The target is the bacterial divalent-cation tolerance protein CutA.

Target sequence: MPVNHQIILCTCPDQCSAETIAHLLIERHLAACVNILPGLTSIYRWQNTVETAQEHLLLIKSNRQGFPAIETLIKENHPYQIPEIIALPIENGSREYLQWIDSCHSPD

Starting binder: GIDVELEAPPGASPAERFRLSRRLVQALFRARGENRPPEEVAELARAIVRALRRLGPDYERVARVVRRYFLRWLREVERAAQ

In silico complex, binder last:
């Protein structure tokens, strides 16, 4: 059963790259809203060491139809070769809010 | 100084190249956030952009993106100094 509305997660190395991507997504009608959450601590293994990085998380409110264009835009403007781009379905939301998301992706 | 390896080992796999590229990018953005002298950050940025390009043709796009963010940062620093 396809779910239409999505939150897309994207991790950026700093505020500037996060803001640039967020603004472009809004300007091109690809997202209704983008939240930028600072203070993300990423912990991961590289070879035999555990590494830590301070990053920013984007929460992108969109729909299924917008994902391919969002992915392309992020890759074009992201400083990582393989950026984190993960879509999660919005199982439920207030009707008015979900309708607003749809209006941002289907300009009349 | 710079505390990041600028070259991939010979025969590096695609995964190893990706991880090095990510570390290079993080090192540059960290240096910007640590309030270092602009000329020191500029030298690091140029070295990192060259290192990204040396990882292979697949990294040309990310090298251009990183250079673009650095140039934008430099303009902001120059504007603030006026």
């Amino acid at each position: 059963m396809p779910v239409n509305h999505q939150i897309i997660l994207c991790t950026c190395p700093d505020q500037c790259s996060a803001e640039t991507i967020a603004h472009l997504l809004i300007e091109r009608h690809l997202a209704a809203c983008v939240n930028i959450l600072p203070g993300l601590t990423s912990i991961y293994r590289w070879q035999n060491t555990v590494e830590t990085a301070q990053e920013h998380l984007l929460l992108i409110k969109s729909n299924r139809q917008g994902f391919p264009a969002i992915e392309t835009l992020i890759k074009e403007n992201h400083p990582y070769q393989i950026p984190e781009i993960i879509a999660l379905p919005i199982e439920n939301g207030s009707r008015e809010y979900l309708q607003w998301i749809d209006s941002c992706h289907s300009p009349d | 100084g710079i505390d990041v390896e600028l070259e991939a080992p010979p025969g590096a796999s695609p995964a190893e190249r990706f991880r090095l590229s990510r570390r290079l990018v993080q090192a540059l953005f960290r240096a910007r956030g640590e309030n270092r002298p602009p000329e020191e950050v500029a030298e690091l940025a140029r070295a990192i952009v060259r290192a990204l390009r040396r990882l292979g043709p697949d990294y040309e796009r990310v090298a251009r993106v990183v250079r673009r963010y650095f140039l934008r940062w430099l303009r902001e620093v120059e504007r603030a100094a006026q």

Every structure and binding effect described here is a computational prediction, not a measurement.

## Q26→V

Q26, on the binder's first helix, hydrogen-bonds to the target's Y44 and Y80 and rests against Y80. Were the binder to take on Q26→V, predicted binding would stay about the same. Valine cannot make those side-chain hydrogen bonds, but the mutant has no reliable modelled pose, so the tie says little about their value. The starting design stays.

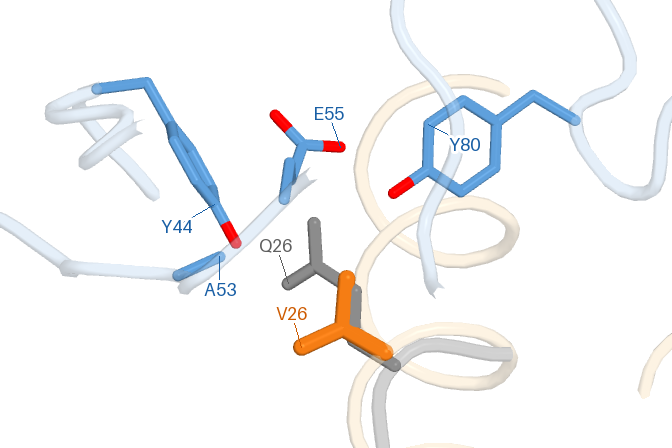
Q26→V near the target's Y44 and Y80, with the old side chain in gray, the new one in orange and target residues in blue. These views use one predicted model apiece and draw its polar contacts as dashes; the text counts only contacts that most of the models share.

## Q26→R

Q26→R replaces the same glutamine, the partner of the target's Y44 and Y80, with a longer, positive side chain. The predicted effect on binding is neutral. Arginine keeps the contact and hydrogen bond with Y80, touches the target's A53 and forms a salt bridge with its E55. These gains may simply offset the lost bond to Y44, and Q26 is retained.

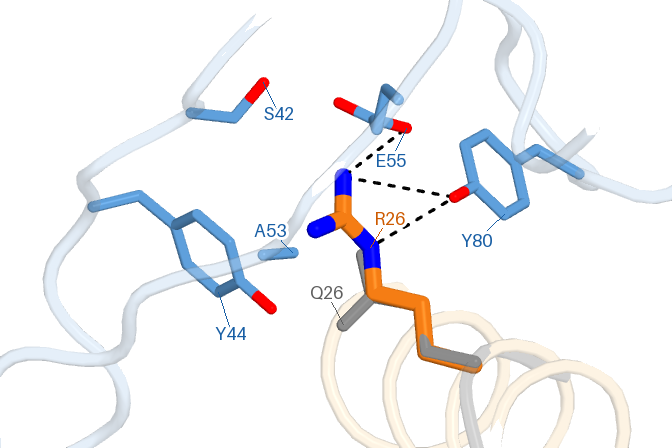
Q26→R with the target's Y44, A53, E55 and Y80.

## Y69→N

Y69, on the binder's third helix, lies against the target's C16, S17, T20 and P79 and hydrogen-bonds to the backbone of N77. Y69→N against the best design so far is a tie in predicted binding. Asparagine still touches C16 and hydrogen-bonds to the target's D14 and S17, while other binder contacts shift. New polar bonds seem to make up for the missing ring, but the substitution is not kept.

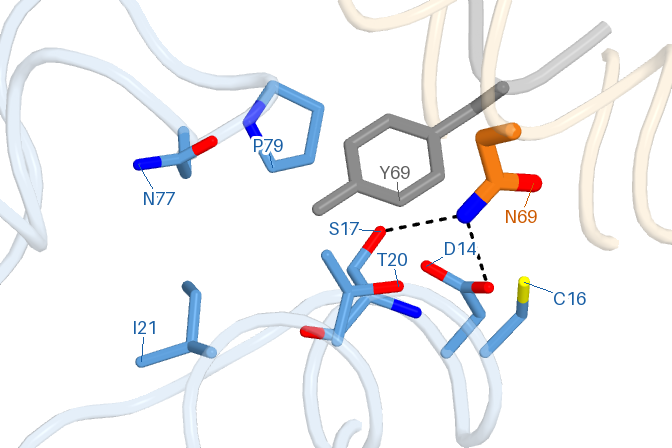
Y69→N with the target's D14, C16, S17, T20, N77 and P79.

## R19→H

R19→H changes a first-helix arginine that leans on the target's W46. This mutant is predicted to bind more tightly than the best design so far. Histidine both touches and hydrogen-bonds to the target's W46 and E51, and the binder's E16 now reaches W46 too. A compact polar ring probably fits beside this tryptophan and glutamate better than a long, flexible arginine. H19 is carried forward.

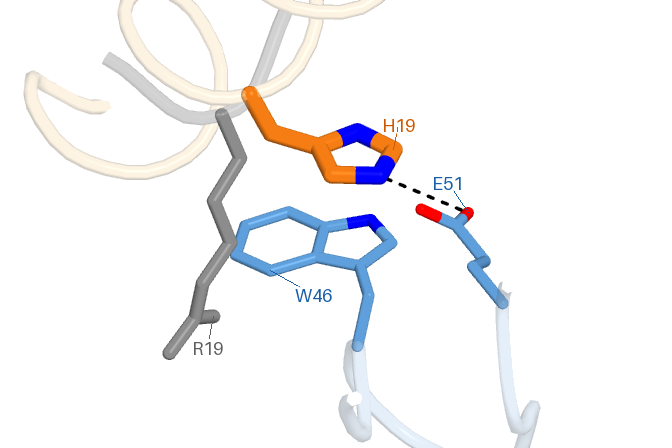
R19→H with the target's W46 and E51.

## Y59→L

The binder's Y59 sits on the third helix, against the target's Q81. In silico, Y59→L should leave affinity about where it is. Leucine keeps that contact, suggesting that an aromatic ring is not essential. The binder's D58 loses its backbone hydrogen bond to Q81, while its R61 gains a bond to the backbone of the target's H78. Y59 stays.

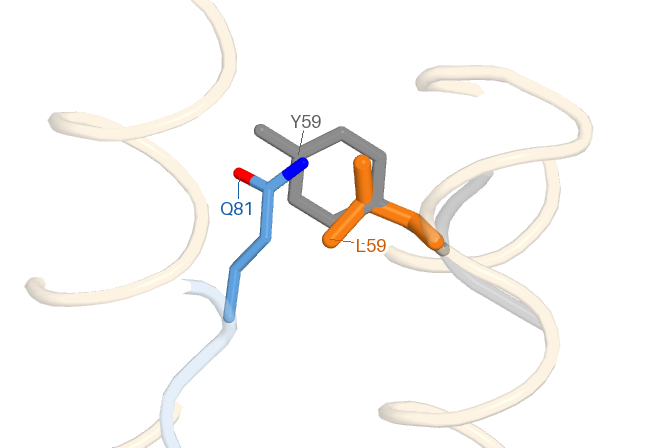
Y59→L with the target's Q81.

## E16→M

E16, on the binder's first helix, touches the target's W46. With E16→M, predicted affinity falls. Methionine also touches W46, so the contacts don't explain the loss. Glutamate's charge may suit this position better than a hydrophobic side chain, and E16 is retained.

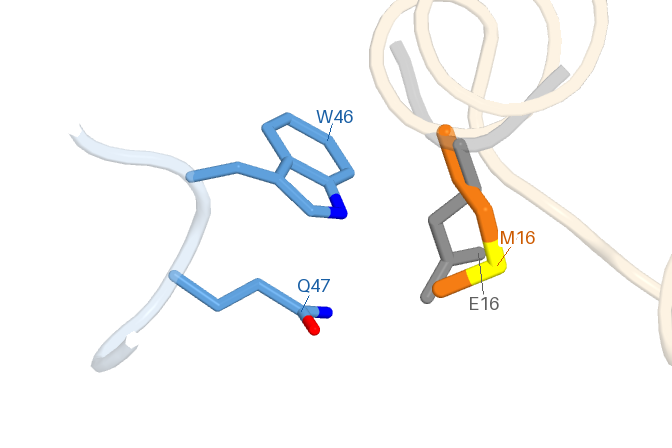
E16→M with the target's W46 and Q47.

## R68→Q

The binder's R68 reaches from the third helix to hydrogen-bond with the target's N77. If the binder took on R68→Q, the expected result would be essentially no change in binding. The shorter glutamine makes no lasting contact with the target, which suggests the original bond contributes little. R68 stays.

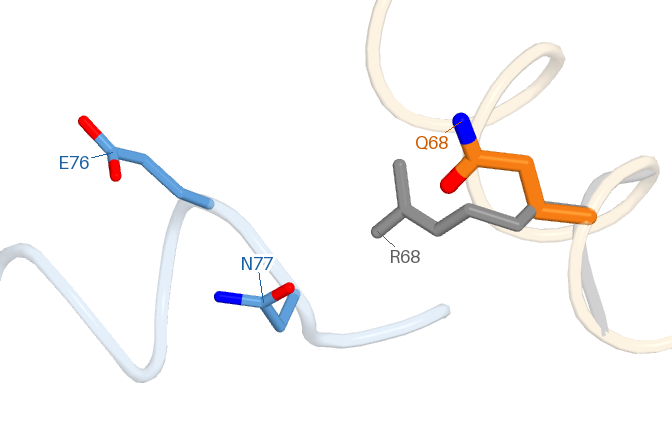
R68→Q with the target's E76 and N77.

## V62→Y

V62, on the binder's third helix, sits against P79 and Y80 in a target loop. For V62→Y, the predicted effect on binding is strongly unfavorable. The mutant cannot be placed on the target with confidence, so its contacts are unknown. A large, rigid ring may not fit so close to the loop. The substitution is dropped.

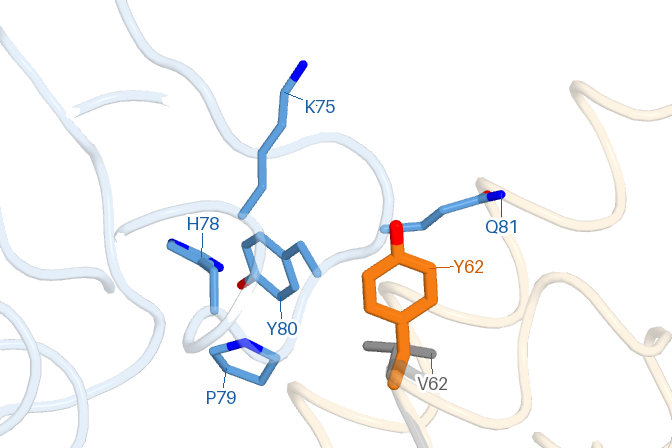
V62→Y with the target's H78, P79, Y80 and Q81.

## V25→Q

The binder's V25 meets the same target residues, P79 and Y80, from the first helix. Comparing V25→Q with the best design so far, the predicted advantage lies heavily with the existing design. No dependable pose emerges. Valine plausibly makes a snug nonpolar fit against the proline and tyrosine rings, which a longer, polar glutamine would disturb. V25 stays.

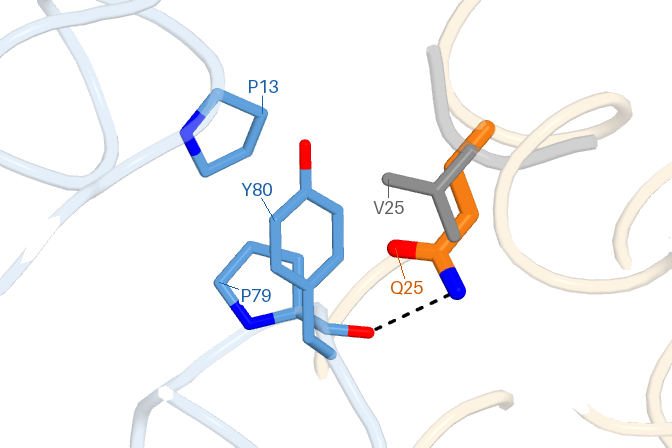
V25→Q with the target's P13, P79 and Y80.

## Y69→I

In the best design so far, the binder's Y69 touches the target's C16, S17 and T20 and bonds to the backbone of N77. The Y69→I mutant is predicted to bind about as tightly. Isoleucine holds on to C16 and S17 but loses the rest. Elsewhere, the binder's R61 picks up the target's E76, and its Q26 no longer rests on Y80. Since asparagine also tied, this position appears to accept quite different chemistries. Y69 is retained.

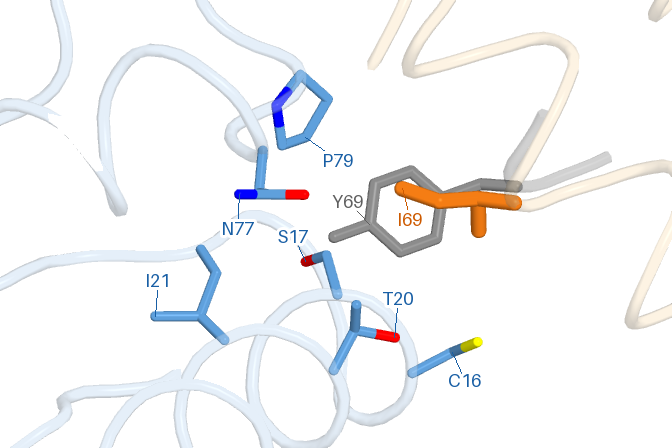
Y69→I with the target's C16, S17, T20 and N77.

## V62→W

V62→W puts tryptophan in place of the binder valine that meets the target's P79 and Y80. By computation, this should sharply lower affinity. As with tyrosine, the binding pose is uncertain, and the likely problem is again aromatic bulk against the loop. The substitution is dropped.

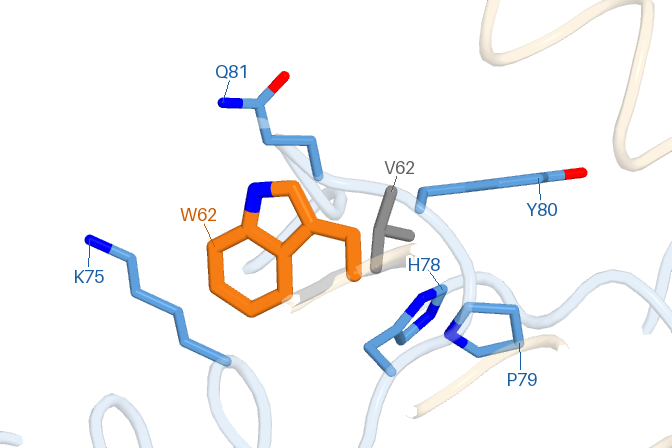
V62→W with the target's H78, P79, Y80 and Q81.

## S21→Y

S21, on the binder's first helix, only grazes the target's Q81. When the binder is modified by S21→Y, its predicted affinity falls steeply. There is no trustworthy pose to inspect, but tyrosine may crowd the target's loop or the binder's own helices. A light contact need not mean spare room, and S21 stays.

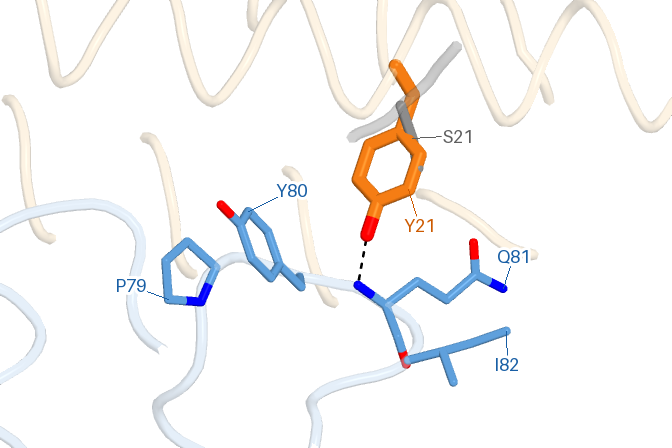
S21→Y with the target's P79, Y80, Q81 and I82.

## F18→Y

The binder's F18 rests on the target's I82 from the first helix. Were it to gain a hydroxyl through F18→Y, predicted binding would be much the same. Tyrosine touches the target's Q81 and I82 and hydrogen-bonds to the I82 backbone. That bond may only repay the cost of taking the hydroxyl out of water. The substitution is not kept.

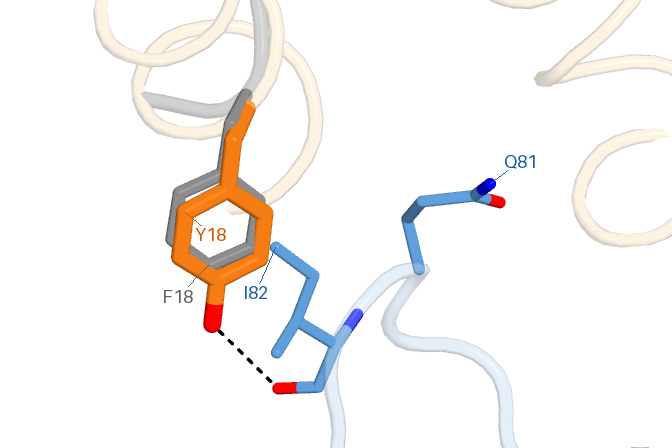
F18→Y with the target's Q81 and I82.

## R61→A

R61, on the binder's third helix, hydrogen-bonds to the backbone of the target's K75. The computed call on R61→A is neutral for binding. Alanine has no persistent contact with the target, so the arginine's bond seems dispensable in this design, perhaps because fixing a flexible side chain in place has its own cost. R61 stays.

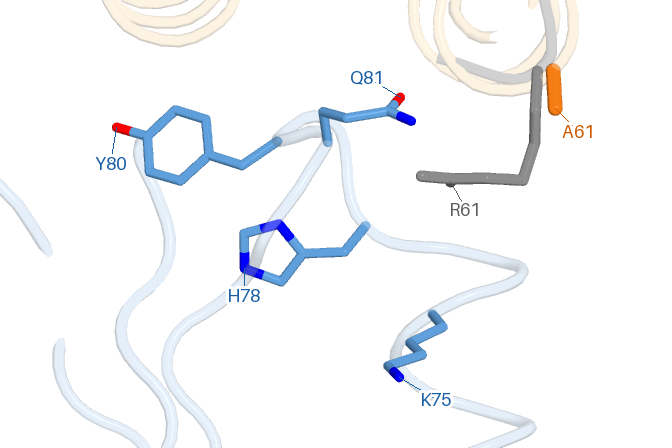
R61→A with the target's K75, H78, Y80 and Q81.

## R68→M

R68→M swaps the binder arginine that bonds to the target's N77 for a nonpolar side chain. Against the best design so far, predicted binding is a draw. Methionine makes no sustained target contact, though the binder's R61 gains a hydrogen bond to the target's Q81 and its Y69 touches P79. Like the glutamine mutant, this suggests position 68 is peripheral. R68 is retained.

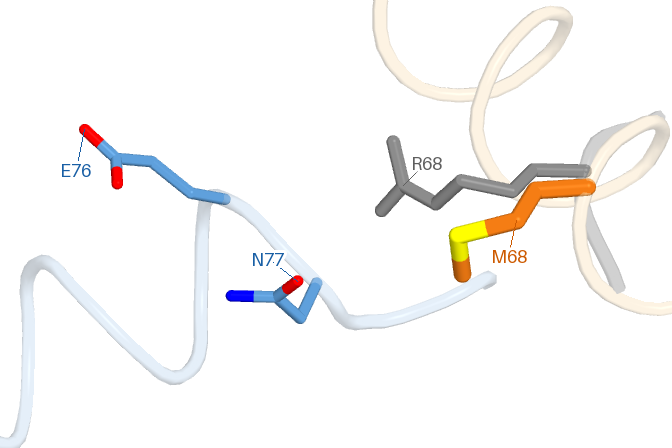
R68→M with the target's E76 and N77.

## V62→Q

V62→Q introduces a polar amide where the binder's valine contacts the target's P79 and Y80. The modelled complex is tighter than that of the best design so far. Glutamine hydrogen-bonds to the backbone of P79 and lies along Y80 and Q81. The binder's R68 also gains a bond to the target's E76 backbone, and its Y69 touches P79.

Slim and flexible, glutamine can probably reach the loop's backbone where tyrosine and tryptophan are too bulky and valine has no polar group to offer. Q62 is carried forward alongside H19.

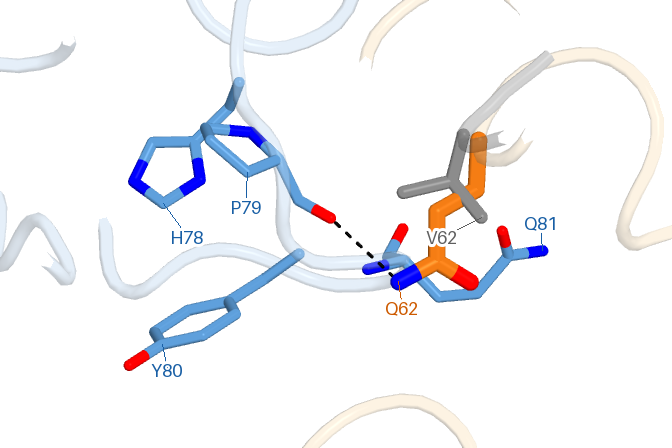
V62→Q with the target's P79, Y80 and Q81.

## F18→L

The binder's F18 now touches both Q81 and I82 of the target. In silico, F18→L should raise affinity. Leucine contacts the same residues, and the binder's R61 gains a hydrogen bond to Q81. The contacts don't fully explain the gain, but a smaller aliphatic side chain may settle against this loop more easily than the ring of phenylalanine or tyrosine. L18 is carried forward.

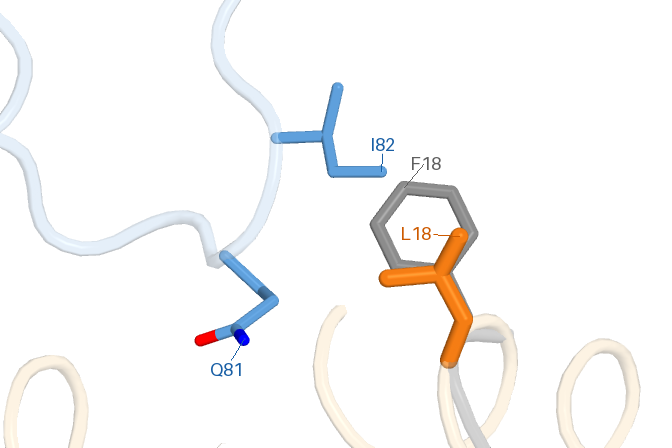
F18→L with the target's Q81 and I82.

## What CutA wants from a binder

The best design overall carries F18→L/R19→H/V62→Q. It is predicted to bind far better than the starting design, with a confidently modelled interface.

Final binder: GIDVELEAPPGASPAERLHLSRRLVQALFRARGENRPPEEVAELARAIVRALRRLGPDYERQARVVRRYFLRWLREVERAAQ

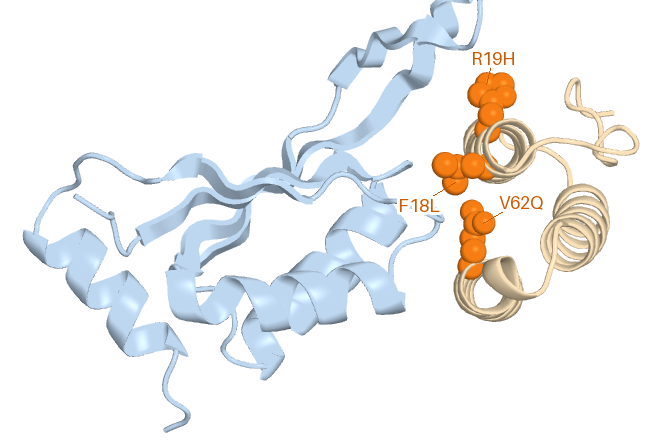
The final complex, with the target in pale blue, the binder in pale orange and the side chains of F18→L/R19→H/V62→Q as orange spheres.

The interface centers on the target's loop from P79 to I82, held between the binder's first and third helices. Here the predictions favor a moderately sized aliphatic leucine at binder position 18, a small serine at 21, a nonpolar valine at 25, and a slender glutamine at 62 that can bond to the loop's backbone. Beside the target's W46 and E51, they favor histidine at binder position 19, with glutamate kept at 16. The binder's R22, which forms a salt bridge with the target's E55, and its F29 and V66, which touch P79, also line the interface but were not varied.

Binder positions 26, 59, 61, 68 and 69 look more forgiving, though the evidence for valine at 26 is uncertain. An extra hydrogen bond or salt bridge does not by itself ensure better predicted binding. The predictions argue against methionine at 16, and most strongly against large aromatic rings at 21 or 62 and glutamine at 25.